Biochemist: A valine on a strand, offering its branched hydrocarbon side chain to the binder's helices, marks this site on the target, a DUF4258 domain-containing protein.

The target sequence is: MTFNPAEEIDNEKAHSIIRDIVSGGEVIVSSHAKKRMIERRYSMQDVEHILTRGKITRKELKDTTHSWAYTIKGDDLEGDEGGVVTVIVSRQACAIITVLG

The starting design, a 79-residue minibinder, is: SDAETERTIREIAEFIERVQAGEKPTVKQGQAALYAAMYILNHASEKYALEVARLYVQLMDIIDEAAKRERAARGEPNQ

Folding the sequences together gives this model.
């Protein structure tokens, strides 16, 4: 297996996989992220825009889930800076952990 | 094998259903289910990948909530 959520990969490879997932895979929103999206007033379109057009600014291994989380920051569809924290679960799916702003 | 994979998927889904019904698992109980899901993602047929990815995300939520409960029980502030 060339990838799983616990495998550390460099940011450029991770972002390429994330963009591929947005393009042809599944973006799965966690329960926490759904709540945060309501509070932040983000649609899935805002999230996907940030994931594809933004930049990875942080990479952190989450100890409790042994999963690498990527923070991607960029402009939302209204032009305001926002962020999305995501975990690559497989080559075809990523999880949205939270949104920032 | 596919049969063993499908049995493991059912066991993970049943665990999640018990949590949704009110069971409060420990972090370690959630992690065991998460590691089983991760094993499937690494070793089983790709046809299970999306289904297991959805379970994986639910397990992450469950583990995060369990971690909050365990921190609160120790008197530590939440993150």
């Amino acid at each position: 297996m060339t990838f799983n959520p616990a495998e550390e990969i460099d940011n450029e490879k991770a972002h390429s996989i994330i963009r591929d997932i947005v393009s042809g895979g599944e973006v799965i929103v966690s329960s926490h992220a759904k709540k945060r999206m309501i509070e932040r007033r983000y649609s899935m379109q805002d999230v996907e825009h940030i994931l594809t057009r933004g930049k990875i600014t942080r990479k952190e291994l989450k100890d409790t889930t042994h999963s690498w989380a990527y923070t991607i920051k960029g402009d939302d569809l209204e032009g305001d800076e926002g962020g999305v924290v995501t975990v690559i679960v497989s080559r075809q799916a990523c999880a949205i952990i939270t949104v920032l702003g | 094998s596919d049969a063993e994979t499908e049995r493991t998927i059912r066991e993970i889904a049943e665990f999640i259903e018990r949590v949704q019904a009110g069971e409060k698992p420990t972090v370690k109980q959630g992690q065991a289910a998460l590691y089983a899901a991760m094993y499937i993602l690494n070793h089983a047929s790709e046809k299970y990948a999306l289904e297991v990815a959805r379970l994986y995300v639910q397990l992450m939520d469950i583990i995060d909530e369990a971690a909050k409960r365990e921190r609160a029980a120790r008197g530590e502030p939440n993150q």

How do they meet?

Structural biologist: That valine is target V89. The binder's second and third helices lie across it, the neighbouring strands and the flanking loops. All the structures and binding effects here are computed, and none is measured.

Biochemist: Binder N42, in helix 2, rests against target N4 and hydrogen-bonds to it. Will N42I let the binder engage the target more strongly?

Structural biologist: Yes, more strongly, the prediction says. I42 gives up that bond but stays against N4, and its backbone bonds to target T2. A branched nonpolar side chain may seat the target's N-terminal loop better. This variant becomes the incumbent, the design on which further swaps are made.

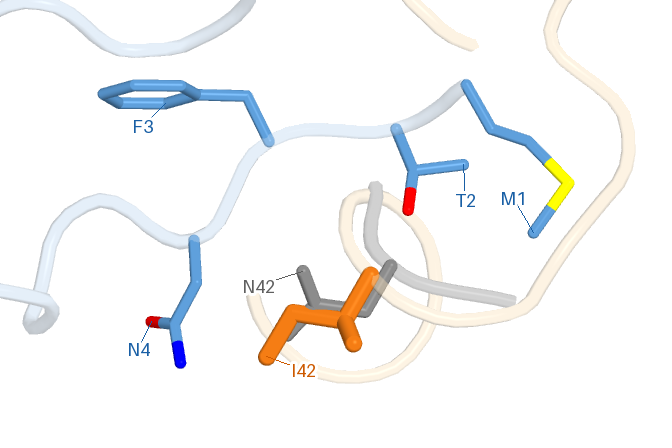
N42I beside target M1, T2, F3 and N4, with the old side chain gray, the new one orange and target residues blue. The close-ups each come from a single predicted structure, whose polar contacts are dashed; the text counts only contacts that most of the models share.

Biochemist: Binder Y35 lies against target H66 and bonds to it, while Y56, in helix 3, touches target P5 and V89 and bonds to S67. Would Y35L+Y56V hurt how this binder sticks?

Structural biologist: Yes, it's predicted to hurt, so the incumbent stays. L35 has no lasting contact, V56 keeps only V89, and packing on target N4 and I97 disappears too. The smaller side chains probably lack the tyrosines' reach, and neither can hydrogen-bond, but the blame can't be divided.

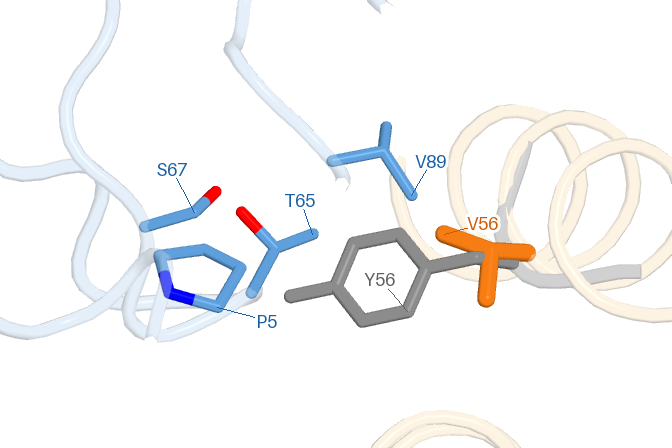
Y56V with target P5, T65, S67 and V89.

Biochemist: Binder F15 in helix 1 and A66 in helix 3 have no stable contact with the target. Is it true that F15Y+A66N would leave binding unaffected?

Structural biologist: No, predicted binding drops, and the pair is discarded. Neither new residue engages the target, so the contacts don't explain it.

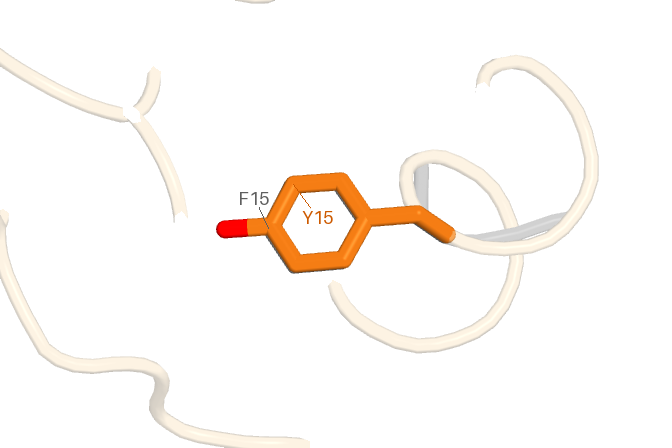
F15Y, with no target residue near enough to draw.

Biochemist: Binder D61, in helix 3, sits against target S30 and S31, hydrogen-bonding to both the backbone and side chain of S31. Would D61L tighten or loosen the grip?

Structural biologist: Loosen it greatly, in the model. Leucine touches only S30, and binder M60 slips off target I97. A carboxylate can accept hydrogen bonds from a backbone amide and a serine hydroxyl, which likely suits this spot as no hydrocarbon could. D61 stays.

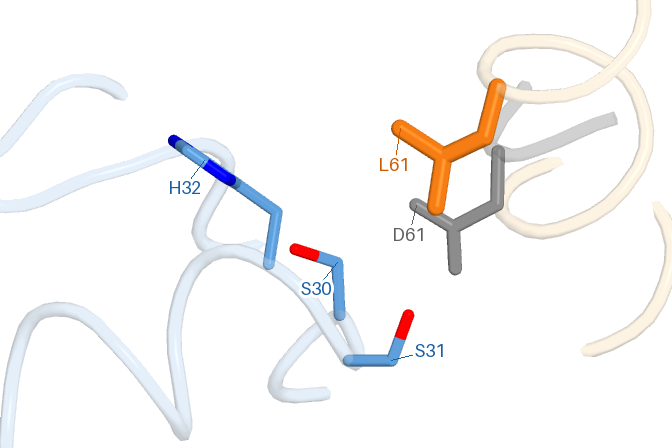
D61L with target S30, S31 and H32.

Biochemist: Binder E46 now leans on target M1, Y56 meets P5, S67 and V89, and I63 lies against T64 and T65. Would E46H+Y56N+I63Q be a stronger or a weaker candidate?

Structural biologist: Weaker, by prediction, so it isn't kept. H46 meets target Q92, but N56 only grazes V89, and Q63 only grazes the threonines. Binder Q31 also loses its bond to the target's T64 backbone. Thinner packing is a plausible cause, though no single swap is isolated.

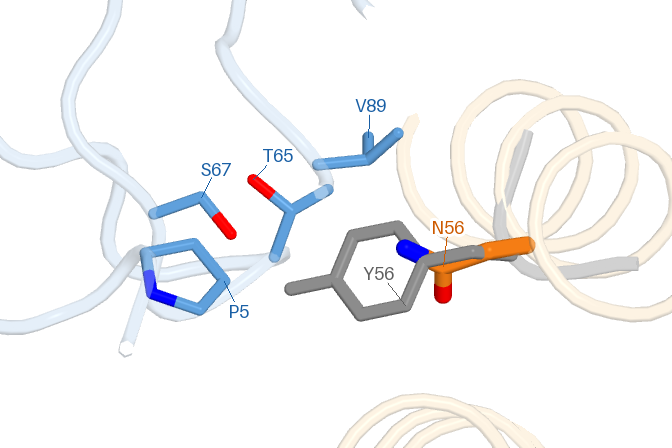
Y56N with target P5, T65, S67 and V89.

Biochemist: Take binder E46 alone, in helix 3 against target M1. Will E46R make the binder engage more strongly?

Structural biologist: No, less strongly, as computed. Arginine finds no steady partner. Perhaps an acid suits the neighbourhood of the target's positively charged amino terminus better than a base does. The incumbent keeps E46.

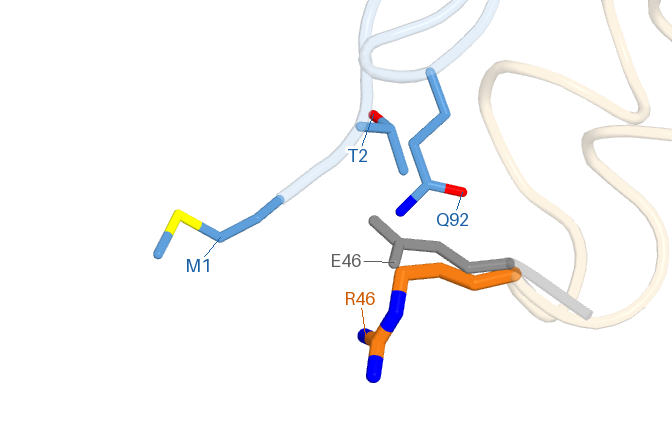
E46R with target M1, T2 and Q92.

Biochemist: In helix 3, binder A53 touches target V89, and M60 touches T65, V87 and I97. Would A53Q+M60H hurt binding?

Structural biologist: Yes, it's predicted to hurt badly, and the variant is dropped. Q53 reaches target V89, S90 and A93 and bonds to S90. H60 keeps T65 and I97 but loses V87, while binder L50 leaves target E26. Glutamine may crowd a tight spot despite its added contacts, but this pair alone can't assign the fault.

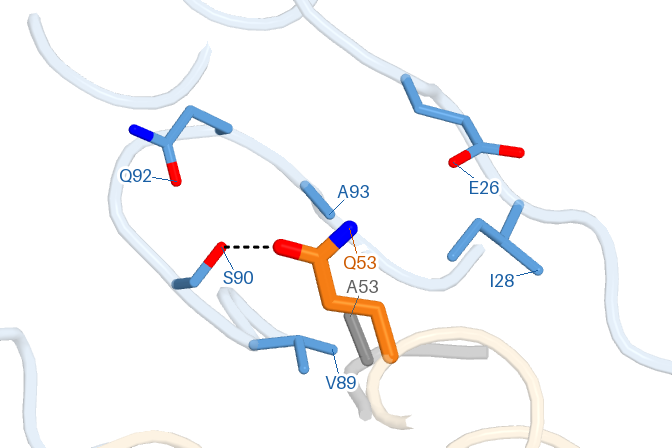
A53Q with target E26, V89, S90 and A93.

Biochemist: Binder I42 rests on target N4, with its backbone bonded to T2. Is it true that I42M would leave binding unaffected?

Structural biologist: No, modelled binding falls, so I42 remains. Methionine still touches N4, but the T2 bond is absent here. That bond belongs to the backbone, so any influence of the side chain on it is presumably indirect.

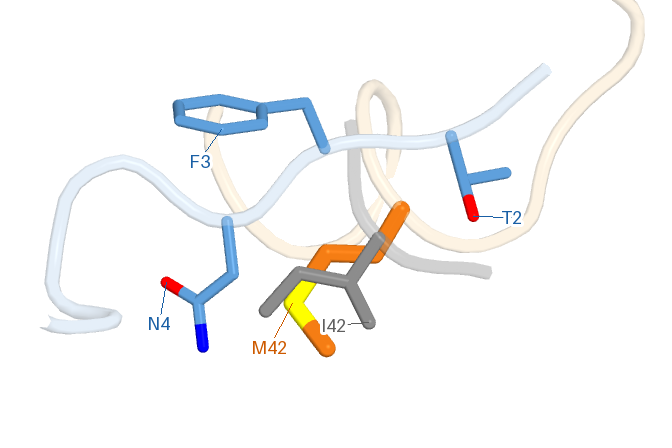
I42M with target T2, F3 and N4.

Biochemist: Binder D2 and T8, in helix 1, have no regular target partner, and A53 sits on target V89. Would D2E+T8R+A53S tighten or loosen the grip?

Structural biologist: Tighten it, the model says, and all three swaps enter the incumbent. S53 keeps V89 and adds a hydrogen bond to target S90, while binder E2 and R8 stay off the interface. Glutamine makes that bond too, so serine's advantage may be making it with little bulk. The helix 1 swaps could also contribute.

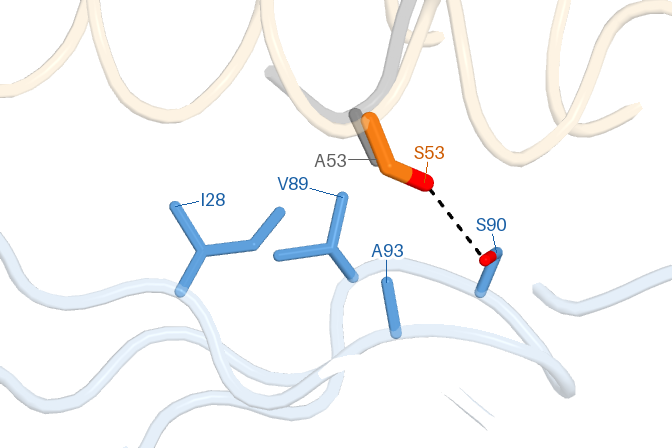
A53S with target I28, V89, S90 and A93.

Biochemist: In this incumbent, binder I42 touches target N4 without the T2 bond, and N78, in the tail loop, holds nothing on the target. Would I42M+N78E be a stronger or a weaker candidate?

Structural biologist: Neither; it's predicted to be equivalent, and isn't adopted. M42 touches N4 and this time makes the backbone bond to T2, while binder E46 loses its packing and hydrogen bond with target M1. Those changes may cancel. The T2 bond evidently doesn't require isoleucine.

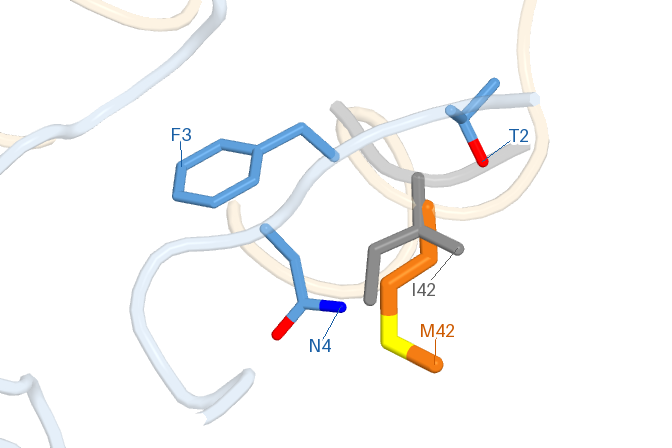
I42M beside target T2, F3 and N4.

Biochemist: Binder M38, in helix 2, only brushes the target loops from N4 to A6 and around H66. Will M38R let the binder engage more strongly?

Structural biologist: No, about as strongly, by prediction. Arginine lies against target P5 and H66 and bonds to S67 and the backbones of T65 and H66. The cost of taking a charged group out of water may offset those bonds. M38 stays.

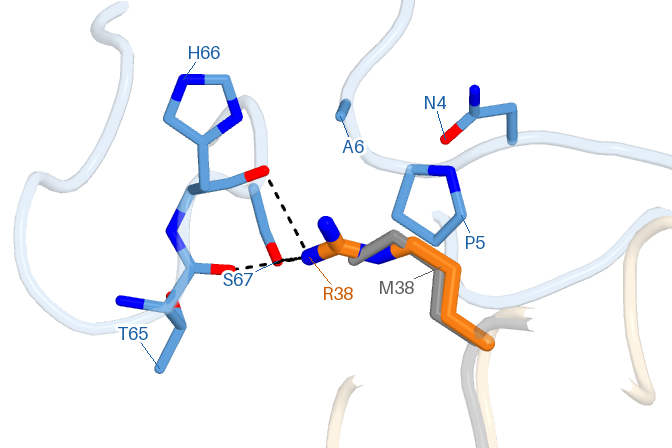
M38R with target P5, T65, H66 and S67.

Biochemist: Binder V57, in helix 3, nestles among target I28, S30 and A95, while I63 now skims T64 and T65. Would V57W+I63Y hurt how the binder sticks?

Structural biologist: Yes, it's expected to hurt severely, and the incumbent stands. The binder can't be placed reliably, so there are no new contacts to trust. Tryptophan may be too large for valine's space, though the tyrosine could share the blame.

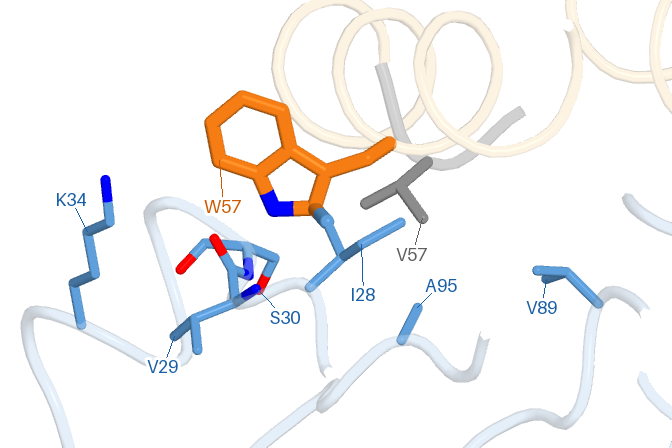
V57W with target I28, V29, S30 and A95.

Biochemist: Is it true that V57F alone, at that same patch of target I28, S30 and A95, would leave binding unaffected?

Structural biologist: No, computed binding drops sharply. Phenylalanine keeps those neighbours and adds target V29, but binder L41 leaves target V89, and binder D61 loses S30 and its bond to the S31 backbone. The ring probably props the surfaces apart, which would fit the tryptophan result too. V57 is retained.

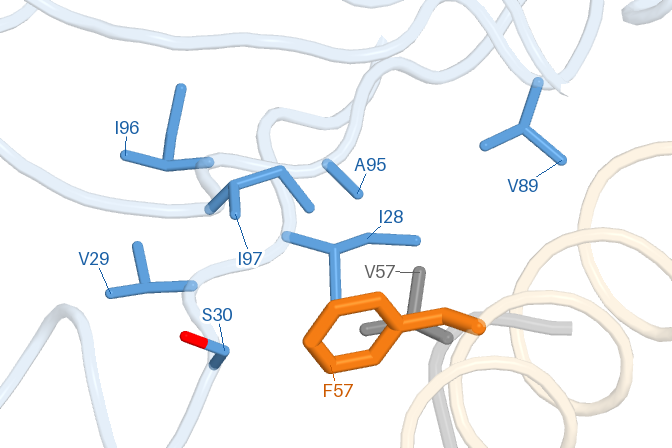
V57F with target I28, V29, S30 and A95.

Biochemist: Binder H43, in helix 2, makes no persistent contact with the target. Would H43N tighten or loosen the grip?

Structural biologist: Neither, the prediction suggests, so H43 remains. Asparagine doesn't engage the target either, which may explain the tolerance. Binder E46 gains a bond to target Q92 without evident benefit.

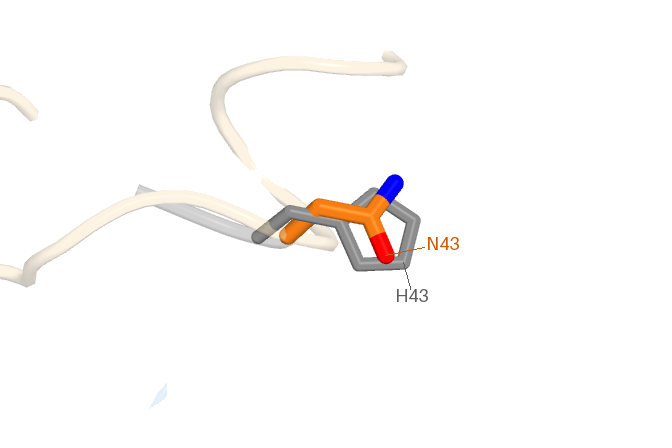
H43N, with no target residue near enough to draw.

Biochemist: Binder Y35 now just grazes target T65 and H66, R54 forms a salt bridge with E26, and Y56 holds P5, S67 and V89. Would Y35N+R54L+Y56Q be a stronger or a weaker candidate?

Structural biologist: Far weaker, as modelled, and it's set aside. N35 has no firm partner, L54 trades the salt bridge for contact with target I28, and Q56 bonds only to the V89 backbone. Binder L41 shifts from target V89 to S90. Losing both a charge pair and an aromatic ring likely matters, but the effects can't be separated.

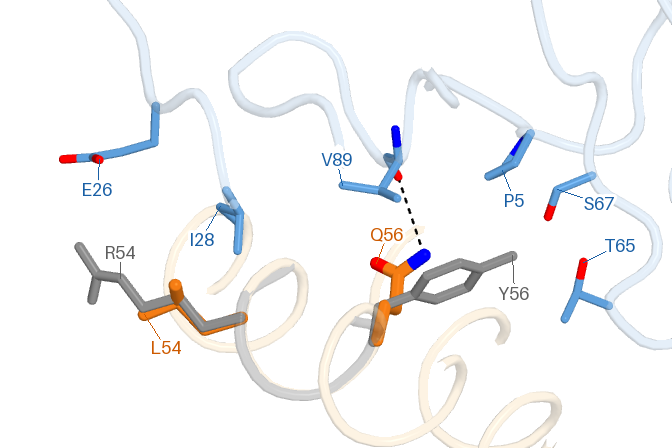
Y56Q and R54L with target P5, E26, I28, S67 and V89.

Biochemist: Besides that light touch from binder Y35, L41 in helix 2 rests on target V89, and L50 in helix 3 on E26. Will Y35E+L41E+L50R make the binder engage more strongly?

Structural biologist: No, much less strongly, by prediction, so none is kept. E35 holds nothing, and E41 merely skims target T2, F3, V89 and S90. R50 bonds to the target's G24 backbone and touches G25 instead of pairing with E26. A charge beside nonpolar V89 is a plausible liability, although the other swaps may also cost something.

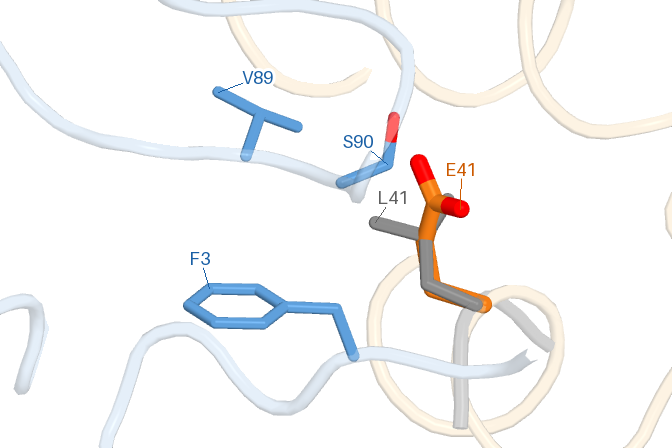
L41E with target F3, V89 and S90.

Biochemist: Binder K28, in helix 2, has no settled target contact, and M60 now lies on target V87 and I97. Would K28E+M60H hurt binding?

Structural biologist: No, it's actually predicted to help, and both swaps join the incumbent. E28 stays off the target and H60 keeps only I97, so the contacts don't account for the gain. Histidine is evidently tolerable here, which points suspicion in A53Q+M60H toward the glutamine, though the backgrounds differ.

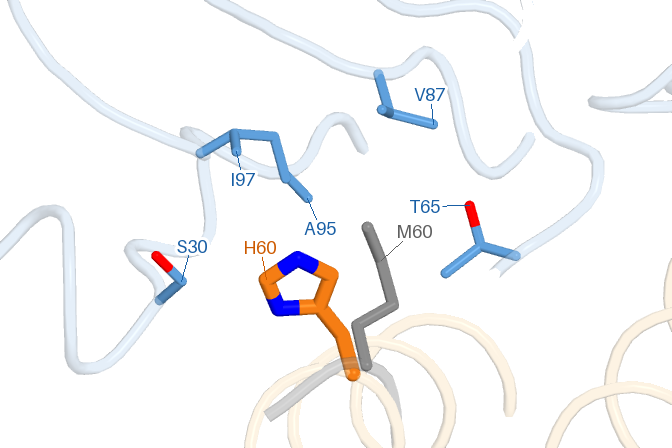
M60H with target T65, V87, A95 and I97.

Biochemist: Binder E28 lacks a target partner, and M38 now rests on target P5. Is it true that E28K+M38I would leave binding unaffected?

Structural biologist: Yes, essentially unaffected in the model, so the incumbent holds. K28 stays unengaged and I38 keeps P5. Binder L41 gains target P5 and binder Y56 gains target V87, while I42 loses its backbone bond to T2. Restoring lysine at no apparent cost hints that H60 supplies the preceding gain, but M38I could mask a loss.

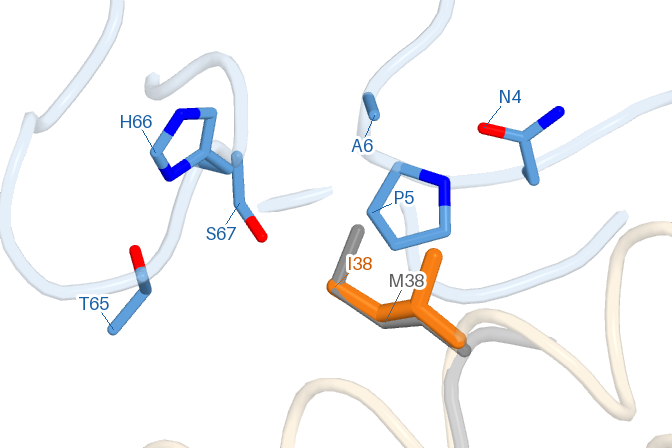
M38I with target N4, P5, A6 and H66.

Biochemist: Which design comes out best overall?

Structural biologist: The one carrying D2E+T8R+K28E+N42I+A53S+M60H. It is predicted to bind far better than the start, and its interface is modelled with confidence.

Its sequence is: SEAETERRIREIAEFIERVQAGEKPTVEQGQAALYAAMYILIHASEKYALEVSRLYVQLHDIIDEAAKRERAARGEPNQ

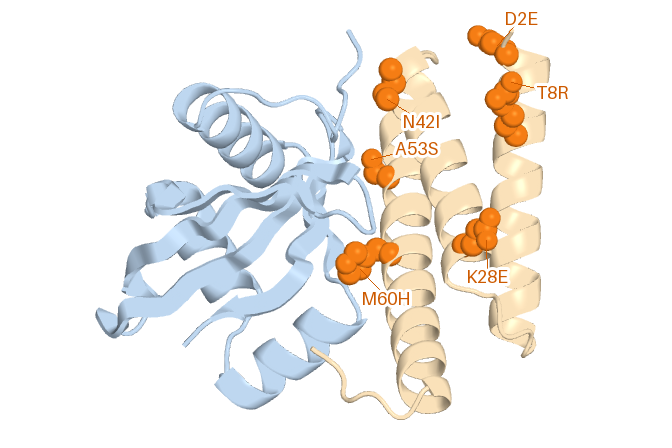
The whole final complex, with the target pale blue, the binder pale orange and side chains that differ from the start as orange spheres.

Biochemist: So what does this target want from a binder?

Structural biologist: The predictions favor a close fit along binder helix 3. The clearest preferences are a compact nonpolar residue at 57, against target I28, S30 and A95, and a hydrogen-bond acceptor such as aspartate at 61, facing target S31. With less certainty, because the swaps come in groups, they favor a small serine at 53 for target S90, arginine at 54 for E26, and tyrosine at 56 to span V89 and S67. Histidine at 60 fits against target I97.

In helix 2, they lean toward a nonpolar residue at 41 and isoleucine at 42 beside target N4, while 38 accepts quite different side chains. Glutamate at 46 suits the target's amino terminus. The swaps to avoid are large rings at 57, leucine at 61 and arginine at 46, and probably also bulk at 53, a smaller residue at 56 or an acid at 41. Added contacts alone don't ensure better predicted binding, especially when they displace those of their neighbours.